# Mutating a minibinder against bacterial NAD kinase

The target is a bacterial NAD kinase, the enzyme that phosphorylates NAD to make NADP.

Target sequence: MTTAPGSQRRVAVLTHMGRPTAIDAATRLIQGLHASGVTSLLPAGDEQCLPRPLADTVEPLGSPTDASPEIELMVVLGGDGSILRGTEWVLQADLPLLGVNLGHVGFLAEAESSEIDSIVTRIVDRSYAVEQRSTIEVTLRDCDSGDVVWSSYAVNEVSVEKAARERMVEVLVEVDGRPLSRWACDGVLMATPTGSTAYAFSAGGPVIWPNVDALLVVPLSAHALFSRPLVLGPTSRVVMQLIDRSQTEGVVWCDGRRSAELRAGLQIEVQQGSHRLLLARLSEAPFTDRLVNKFGLRVEGWRGQAEDRASEEDRETIRGREARLDDDEHGDGDRSDDQREGAARRRPDGVPDVADTGLR

The starting design is an 87-residue minibinder: DDDDDDVVVVVIPYPFNGNTVVFVFYIYGVSPDDFEELGNFIVRDDDELKSLADLVKDALPDYDVKVEKRPYKGLIEADFYIRRKRR

The predicted pose of the binder on its target:
């Protein structure tokens, strides 16, 4: 909590004002805060979407590149993409962010827009906890001069991707000051645990619980059999260079929002960030529930199947299905001892065809 | 052979500079006839190369492992290849 003593309480509200549901949610939130003596700050121009006289009660929120905002909290109405946009104001300022879902399942959103009145009460009473999430610090350095030419952060991931061409890139990967490998791929992702459920998941990386301190490295669309994910400790530093065999250029993307060109003679340096994302939490919903909701995971055969069956009233089907869902898809009795790991159709005991988990 | 249709997931924890790097490989469709590229690795010397090769061989008992090395800036760059062993 960083507002000066005796100052007016101020909360930033960020949303995409092009949608009626977002305008309605924002209007209700701002009305409730105003009635309780809390001033809302909005990006310039967003007040035009509010009814008068409410629009006259709000103050402008400067751009993310301006001085740190004088707010106690940012409320983002939207999904994880909108939340990632909001981090541009709050991360360097060590300010908390509360995500409010407008109907899309996300991993960073804490509450649903149907709960706006309750959310207002919680903000006014400061009745919320703060959960910290690790971030990535990104530096683009000129190898010859040693000068930093660009820097940024990522909450989910940093990607190094080729220009939109069919050619593979070769990436020299160093970990903790030593060359490790040369990869031929379309690019490389480096993700936080938070980001393990975003782009990295689509690229075939494992899900990492947010309380596990790790750095995930995933090559994109590699032809070789060798590597997919690397999991590294929290103090590891990763350095990558494009090997210029064909004057190939790449792009560095942070959270799909901030980017820079990566060309021969530059290297990208990635490590755990010095700032952690501060997420305001209103409940203690387990991460597992968010995973099931986000990816629409089938709940048969596991804990989720138990819930479905409780609603369907027939437990006998479960035992029959599991016997039939042995991952031996063909009755080929001449199989080697090299059985699929885990269980059938992609339970942990049977998550065998793992290059693509079937999500997305 | 139908055994060749299965995906083999190989996890190799490798000591690296005082830490551990975990390599994860998804191996599918490797024949007994031709070597296919497993991966590229850079190690400090012949002792580290032998240690890595032993780890790979131990993790892949059903495969022949071939290593082609070359100098790299005072280090060793090695390409690893595998093929399925004949029974």
């Amino acid at each position: 909590m960083t507002t000066a003593p005796g100052s007016q309480r101020r909360v930033a509200v960020l949303t995409h004002m092009g949608r009626p549901t977002a305008i309605d949610a924002a209007t209700r939130l701002i009305q409730g805060l105003h009635a309780s003596g809390v001033t809302s700050l909005l990006p310039a121009g967003d007040e035009q979407c509010l009814p008068r006289p409410l629009a006259d009660t709000v103050e402008p929120l400067g751009s993310p590149t301006d001085a740190s905002p004088e707010i106690e909290l940012m409320v983002v109405l939207g999904g994880d993409g909108s939340i990632l946009r909001g981090t541009e104001w709050v991360l360097q300022a060590d300010l908390p962010l509360l995500g409010v879902n407008l109907g899309h399942v996300g991993f960073l959103a804490e509450a649903e827009s149907s709960e706006i009145d309750s959310i207002v009460t919680r903000i006014v009473d400061r009745s919320y906890a703060v959960e910290q999430r690790s971030t990535i610090e990104v530096t683009l350095r000129d190898c010859d001069s040693g000068d930093v030419v660009w820097s940024s952060y990522a909450v989910n991931e940093v990607s190094v991707e080729k220009a939109a061409r069919e050619r593979m890139v070769e990436v020299l990967v160093e970990v903790d000051g030593r060359p490790l490998s040369r990869w031929a791929c379309d690019g490389v992702l480096m993700a936080t645990p938070t980001g393990s459920t975003a782009y990295a998941f689509s690229a075939g990386g494992p899900v990492i619980w947010p309380n596990v301190d790790a750095l995930l490295v995933v090559p994109l669309s590699a032809h070789a059999l060798f590597s997919r994910p690397l999991v590294l400790g929290p103090t590891s530093r990763v350095v990558m260079q494009l090997i210029d065999r064909s004057q190939t250029e790449g792009v560095v993307w942070c959270d799909g929002r901030r980017s820079a060109e990566l060309r021969a003679g530059l290297q990208i340096e990635v490590q755990q960030g010095s700032h952690r994302l501060l997420l305001a939490r209103l409940s203690e919903a387990p991460f597992t529930d968010r995973l099931v909701n986000k990816f629409g995971l089938r709940v048969e055969g596991w804990r989720g199947q138990a819930e479905d069956r409780a609603s369907e009233e027939d437990r006998e089907t479960i035992r029959g299905r599991e016997a039939r869902l042995d991952d031996d898809e063909h009755g080929d009795g001449d199989r080697s001892d090299d059985q699929r790991e885990g269980a059938a159709r992609r339970r942990p005991d049977g998550v065998p065809d793992v290059a693509d988990t079937g999500l997305r | 052979d139908d055994d060749d249709d299965d995906v083999v997931v190989v996890v190799i924890p490798y000591p690296f500079n005082g830490n551990t790097v975990v390599f994860v490989f998804y191996i599918y469709g490797v024949s007994p006839d031709d070597f296919e590229e497993l991966g590229n690795f850079i190690v400090r010397d012949d002792d580290e190369l032998k240690s890595l090769a032993d780890l790979v061989k131990d993790a892949l008992p059903d495969y022949d492992v071939k290593v082609e090395k070359r100098p790299y800036k005072g280090l060793i760059e090695a390409d690893f290849y595998i093929r399925r062993k004949r029974r």

It sits against two stretches of the target, Val175 to Arg182 and Phe226 to Leu232. The binder's strand 2 runs along the latter, while strand 3 pairs with the former through backbone hydrogen bonds. The binder's Glu48 and Glu77 form salt bridges with the target's Arg178 and Arg182, respectively.

None of these binders has been made or assayed, so every structure and effect on binding is computed. Each variant is built on, and compared with, the best design so far, called the incumbent. All mutations are in the binder.

## Strands 1 and 3, around the target's Leu180

Q: Phe16, in strand 1, rests against the target's Val175, Arg178 and Leu180. What does Phe16Asp do?

A: It is predicted to be very damaging, and the variant has no reliable docked position. Aspartate might seem a natural partner for Arg178, but the surface here is largely nonpolar. A short, charged side chain probably covers it poorly and is costly to strip of water.

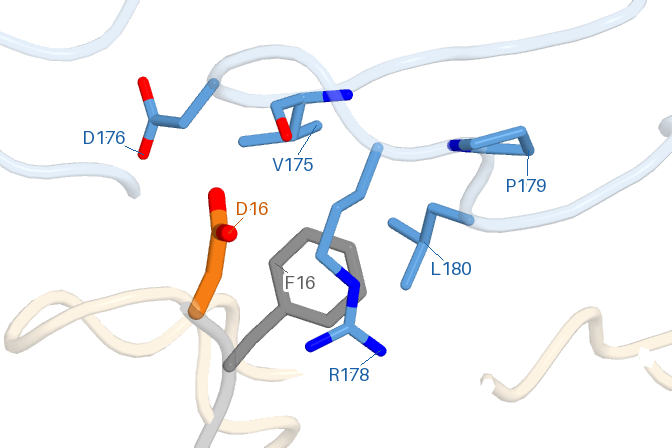
Phe16Asp, laid onto the earlier pose near the target's Val175, Arg178 and Leu180, with the old side chain gray, the new one orange and target residues blue. Throughout, dashed lines are the polar contacts of just the one model drawn; the description keeps to bonds found in a majority of the models.

Q: Phe41, in strand 3, only grazes the target's Leu180 and Ser181. How does Phe41Val fare?

A: Predicted binding is weaker, and the binder cannot be placed with confidence. Such light contacts do not explain the loss. The ring may instead support the binder's own fold, between Asn40 and Ile42, which both hydrogen-bond to the target.

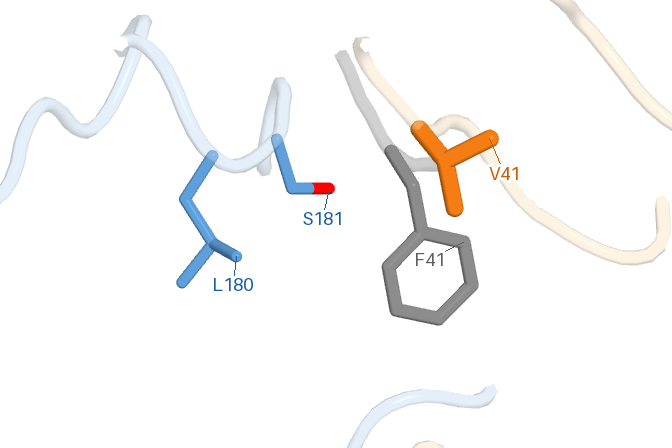
Phe41Val beside the target's Leu180 and Ser181.

Q: What about Phe41Met, a longer replacement for the same lightly touching ring?

A: This variant is also inferior by the score, again with an uncertain placement. Neither a branched nor a flexible hydrophobic side chain stands in for phenylalanine, suggesting that its bulk or flat shape matters.

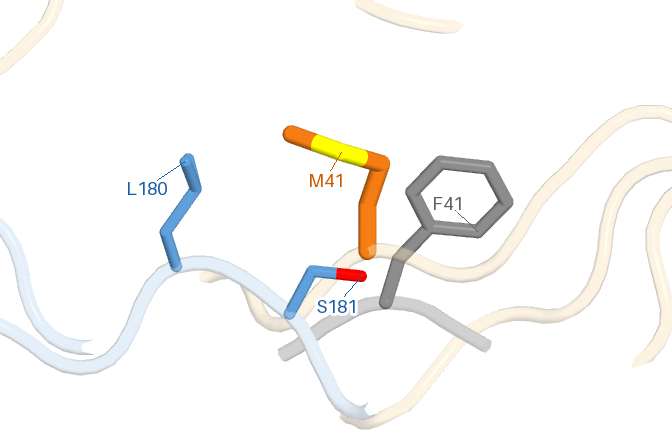
Phe41Met beside the target's Leu180 and Ser181.

Q: Nearby, Gly39 makes no consistent contact with the target. What happens with Gly39Asp?

A: The mutation is predicted to improve binding, and the variant becomes the incumbent. Asp39 hydrogen-bonds to the target's Trp183, lies against Arg228 and forms a salt bridge with it. The binder shifts, and its Tyr72 leaves the target's Pro179. The gain plausibly comes from putting a carboxylate within reach of both a hydrogen-bond donor and a positive charge.

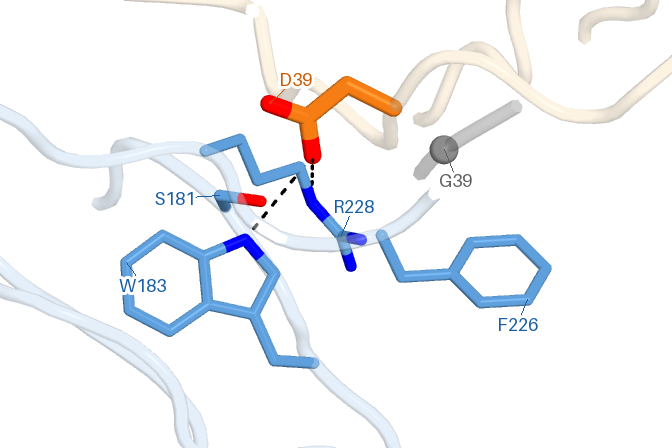
Gly39Asp among the target's Ser181, Trp183, Phe226 and Arg228.

## The charged contacts and strand 2

Q: The binder's Arg70 sits close to the like-charged Arg182 of the target, which Glu77 holds in a salt bridge. What comes of Arg70His with Glu77Asp?

A: Together they are predicted to impair binding. His70 has no lasting target contact, while Asp77 keeps the bridge. In the shifted pose, the binder's Asp79 also pairs with Arg182, and the Leu38 backbone hydrogen-bonds to the target's Arg228. These apparently favorable changes leave the decline unexplained, and neither mutation can be singled out.

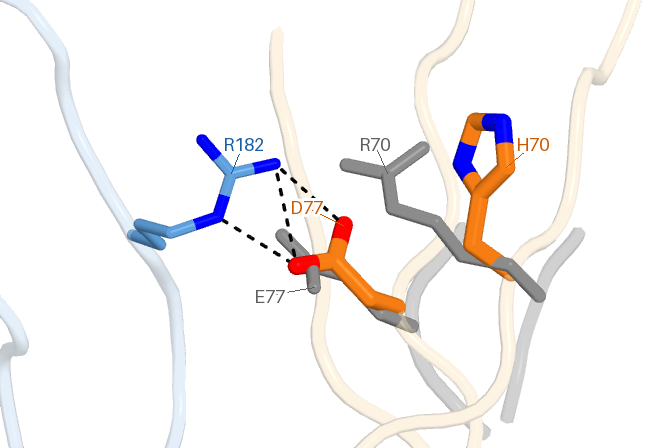
Arg70His and Glu77Asp around the target's Arg182.

Q: Asp4 lies in a loop with no regular target contact, while Val24 packs against the target's Pro229 and shares a backbone hydrogen bond with it. How do Asp4Gln and Val24Trp perform?

A: The variant is predicted to bind more weakly. Gln4 stays uninvolved. Trp24 keeps both interactions and also reaches the target's Pro206, while the binder moves and its Tyr72 meets Arg182. The large ring may disturb the seating of strand 2, though the contacts show no clear fault and Gln4 could contribute.

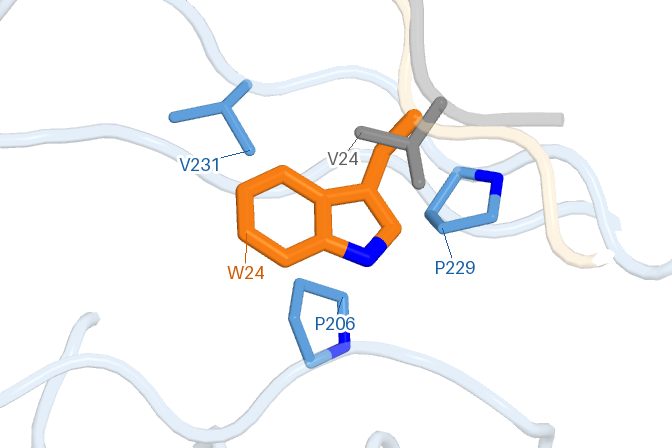
Val24Trp near the target's Pro206, Pro229 and Val231.

Q: Glu37 brushes the target's Phe226, and Glu77 bridges to Arg182. What follows from Glu37Ser with Glu77Pro?

A: Predicted binding is far weaker, with no dependable pose. Proline cannot form the salt bridge and lacks the backbone NH used in sheet pairing, so it may also distort strand 5. That is a reasonable suspicion, but Glu37Ser is not examined alone.

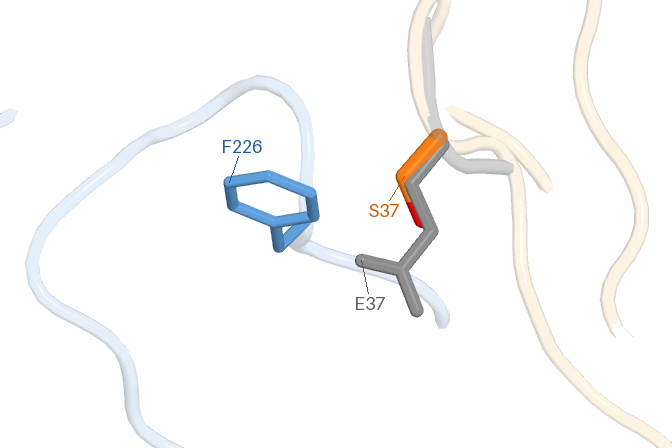
Glu37Ser, laid onto the earlier pose beside the target's Phe226.

Q: The loop residue Arg44 leans on the target's Arg178 despite their shared positive charge. What is the effect of Arg44Lys?

A: It is predicted to be tolerated, with essentially no change, and the incumbent stays. The pose moves and Lys44 only skims Arg178. Lost packing and eased repulsion may cancel, or the contact may simply matter little.

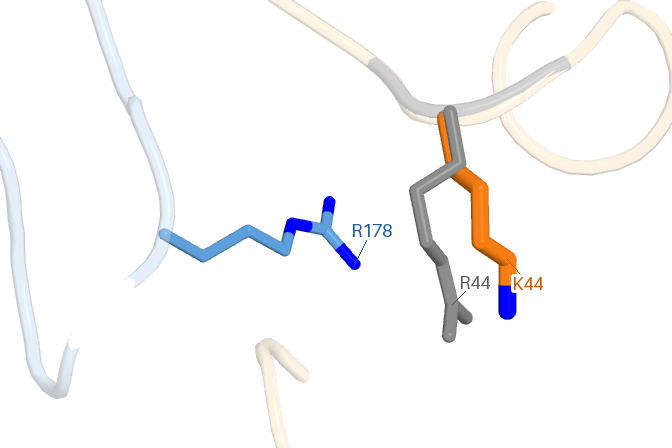
Arg44Lys near the target's Arg178, with the old binder laid onto the new pose.

Q: Phe25 lies against the target's Arg228, and Tyr28, just past strand 2, against Leu225. How does Phe25Asn with Tyr28Phe compare?

A: It is far inferior by the score. Asn25 makes only glancing contact with the target's Ser227 and Arg228, as does Phe28 with Leu225 and Phe226. The binder shifts, and Asp39 loses its hydrogen bond to Trp183. Looser packing along this edge is a likely cause, although the two mutations cannot be separated.

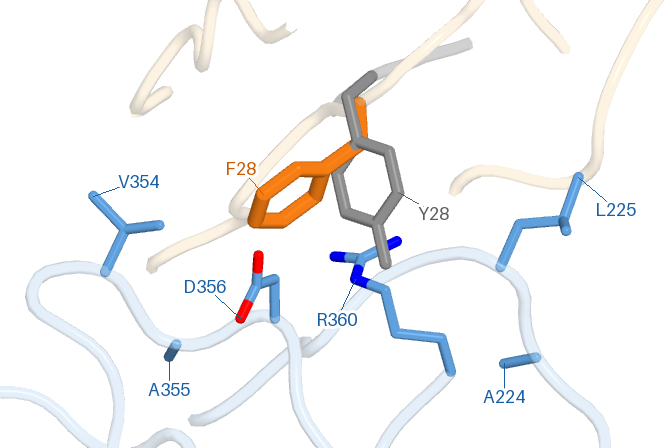
Tyr28Phe with target residues including Ala224 and Leu225.

## The hydrophobic patches and the strand edge

Q: Phe16 still covers the target's Val175, Arg178 and Leu180. What does Phe16Met do there?

A: It is predicted to impair binding. Met16 touches Arg178 and Leu180 in an altered pose but misses Val175. A slender, flexible chain seems to cover the patch less fully than a ring.

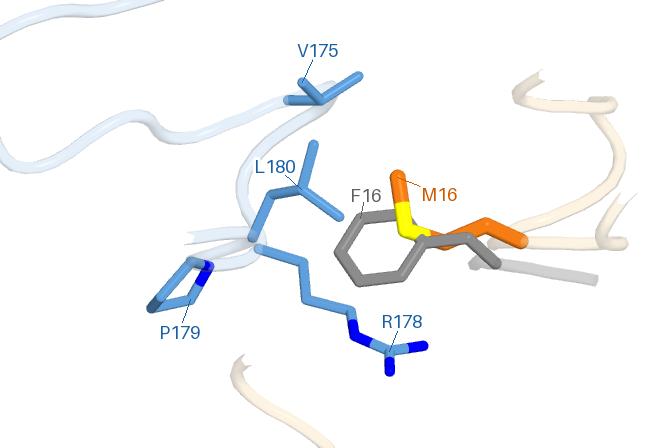
Phe16Met against the target's Val175, Arg178, Pro179 and Leu180.

Q: Phe23 packs against the target's Leu180 and Leu230, and Tyr72 just grazes Leu172. What results from Phe23Ile with Tyr72Phe?

A: This variant is predicted to bind much more tightly and takes over as the incumbent. Ile23 keeps only the Leu230 contact, while Phe72 settles against Leu172. As the binder repositions, its Tyr14 meets the target's Leu180, Val22 meets Val231, and Tyr28 gains a backbone hydrogen bond with Leu225.

A smaller, strand-favoring isoleucine may let strand 2 seat better, and dropping the tyrosine hydroxyl may suit a leucine neighbor. The credit belongs to the pair.

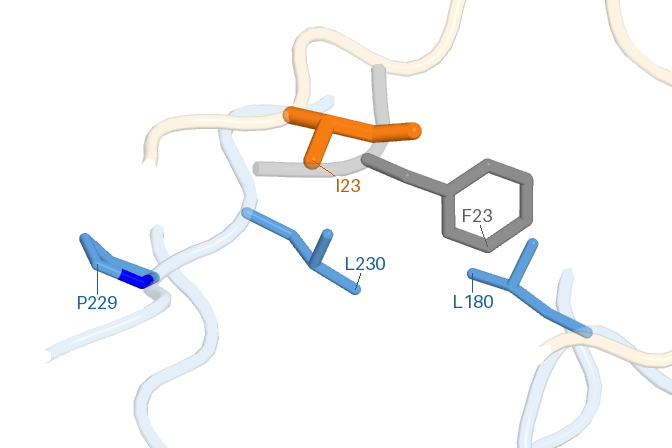
Phe23Ile near the target's Leu180, Pro229 and Leu230.

Q: Val24 retains its packing and backbone hydrogen bond with the target's Pro229. How does Val24Ile fare?

A: It is predicted to be advantageous and is carried forward in the new incumbent. Ile24 makes the same contacts, and a pose shift takes the binder's Tyr14 off Leu180, so the contacts alone do not explain the gain. One extra carbon may fill the space better while preserving valine's branched shape, which the tryptophan of the earlier double variant lacks.

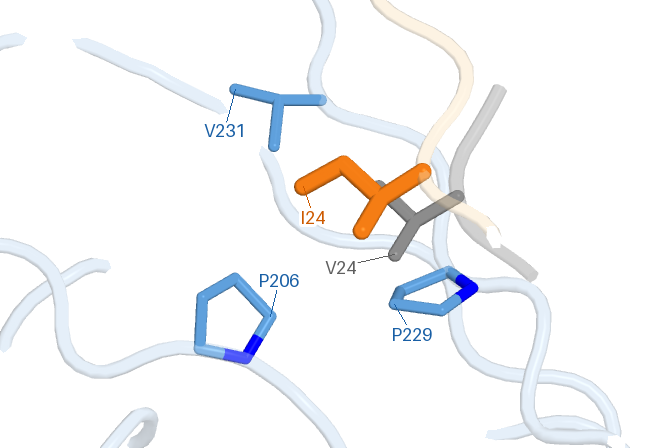
Val24Ile near the target's Pro206, Pro229 and Val231.

Q: In this incumbent, Phe16 again spans the target's Val175, Arg178 and Leu180. What happens with Phe16Leu?

A: Predicted binding is much weaker. Leu16 holds Val175 and Arg178 but loses Leu180. The binder shifts, and its distant Tyr28 gives up both the backbone bond to Leu225 and the packing against Phe226 and Ser227. Taken with the aspartate and methionine results, this suggests that the ring's breadth covers the patch and helps steady the whole pose.

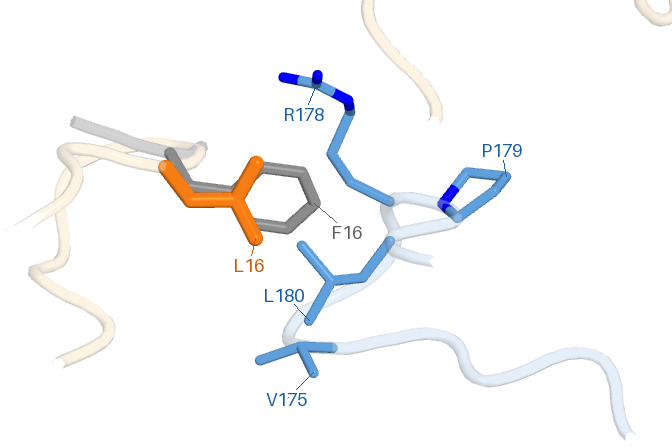
Phe16Leu against the target's Val175, Arg178, Pro179 and Leu180.

Q: Asp5 has no stable target contact, while Tyr26 packs against the target's Ser227 and Pro229 and forms a backbone hydrogen bond with Ser227. What do Asp5Glu and Tyr26Asp do?

A: The pair is predicted to be strongly damaging. Glu5 remains unengaged. Asp26 keeps the Ser227 interactions but loses Pro229, and in the shifted pose Tyr28 again loses its hold on Leu225, Phe226 and Ser227. Removing an aromatic ring that packs against proline is the likelier cause, though it is not isolated.

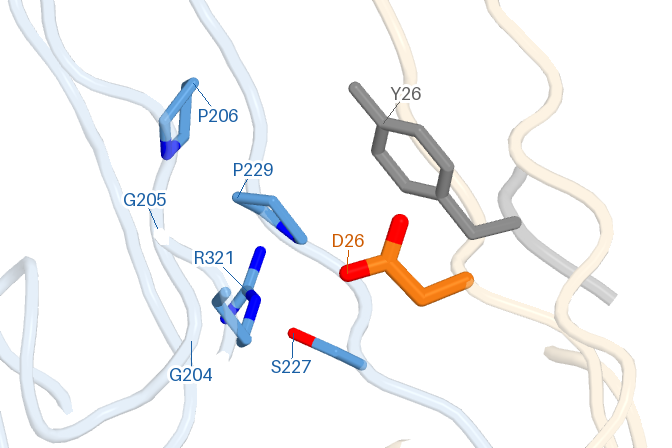
Tyr26Asp near the target's Pro206, Ser227 and Pro229.

## What the target wants from a binder

The best design overall carries Phe23Ile, Val24Ile, Gly39Asp and Tyr72Phe. It is far superior to the start by the score, and its interface is modelled with confidence.

Final sequence: DDDDDDVVVVVIPYPFNGNTVVIIFYIYGVSPDDFEELDNFIVRDDDELKSLADLVKDALPDYDVKVEKRPFKGLIEADFYIRRKRR

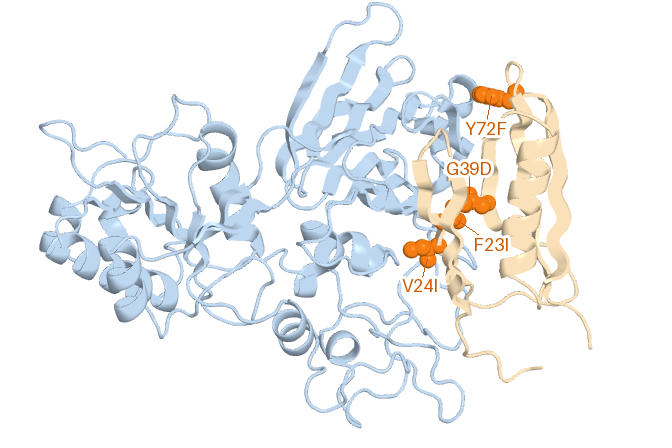
The final complex, with the target pale blue, the binder pale orange and the side chains that differ from the start as orange spheres.

The predictions favor a binder that pairs backbones with both target stretches. Binder residues 22, 24, 26 and 28 bond to the target's Val231, Pro229, Ser227 and Leu225, respectively, while Asn40 and Ile42 engage Ser181, Arg182 and Leu180.

Over this frame, they favor phenylalanine at 16 to span Val175, Arg178 and Leu180, and isoleucine at 24 against Pro229. Isoleucine at 23 and phenylalanine at 72, assessed together, meet Leu230 and Leu172. Phe41 is worth keeping despite its slight contact, as are the aromatics at 25, 26 and 28, though evidence for those three comes only from double mutations.

Acidic side chains suit the target's arginines: Asp39 at Arg228 and Trp183, Glu48 at Arg178, and Glu77 at Arg182. Position 44 accepts arginine or lysine.

The predictions argue against replacing the rings at 16 and 41 with smaller or more flexible side chains. More tentatively, they disfavor tryptophan at 24, small polar residues at 25 or 26, and proline at 77.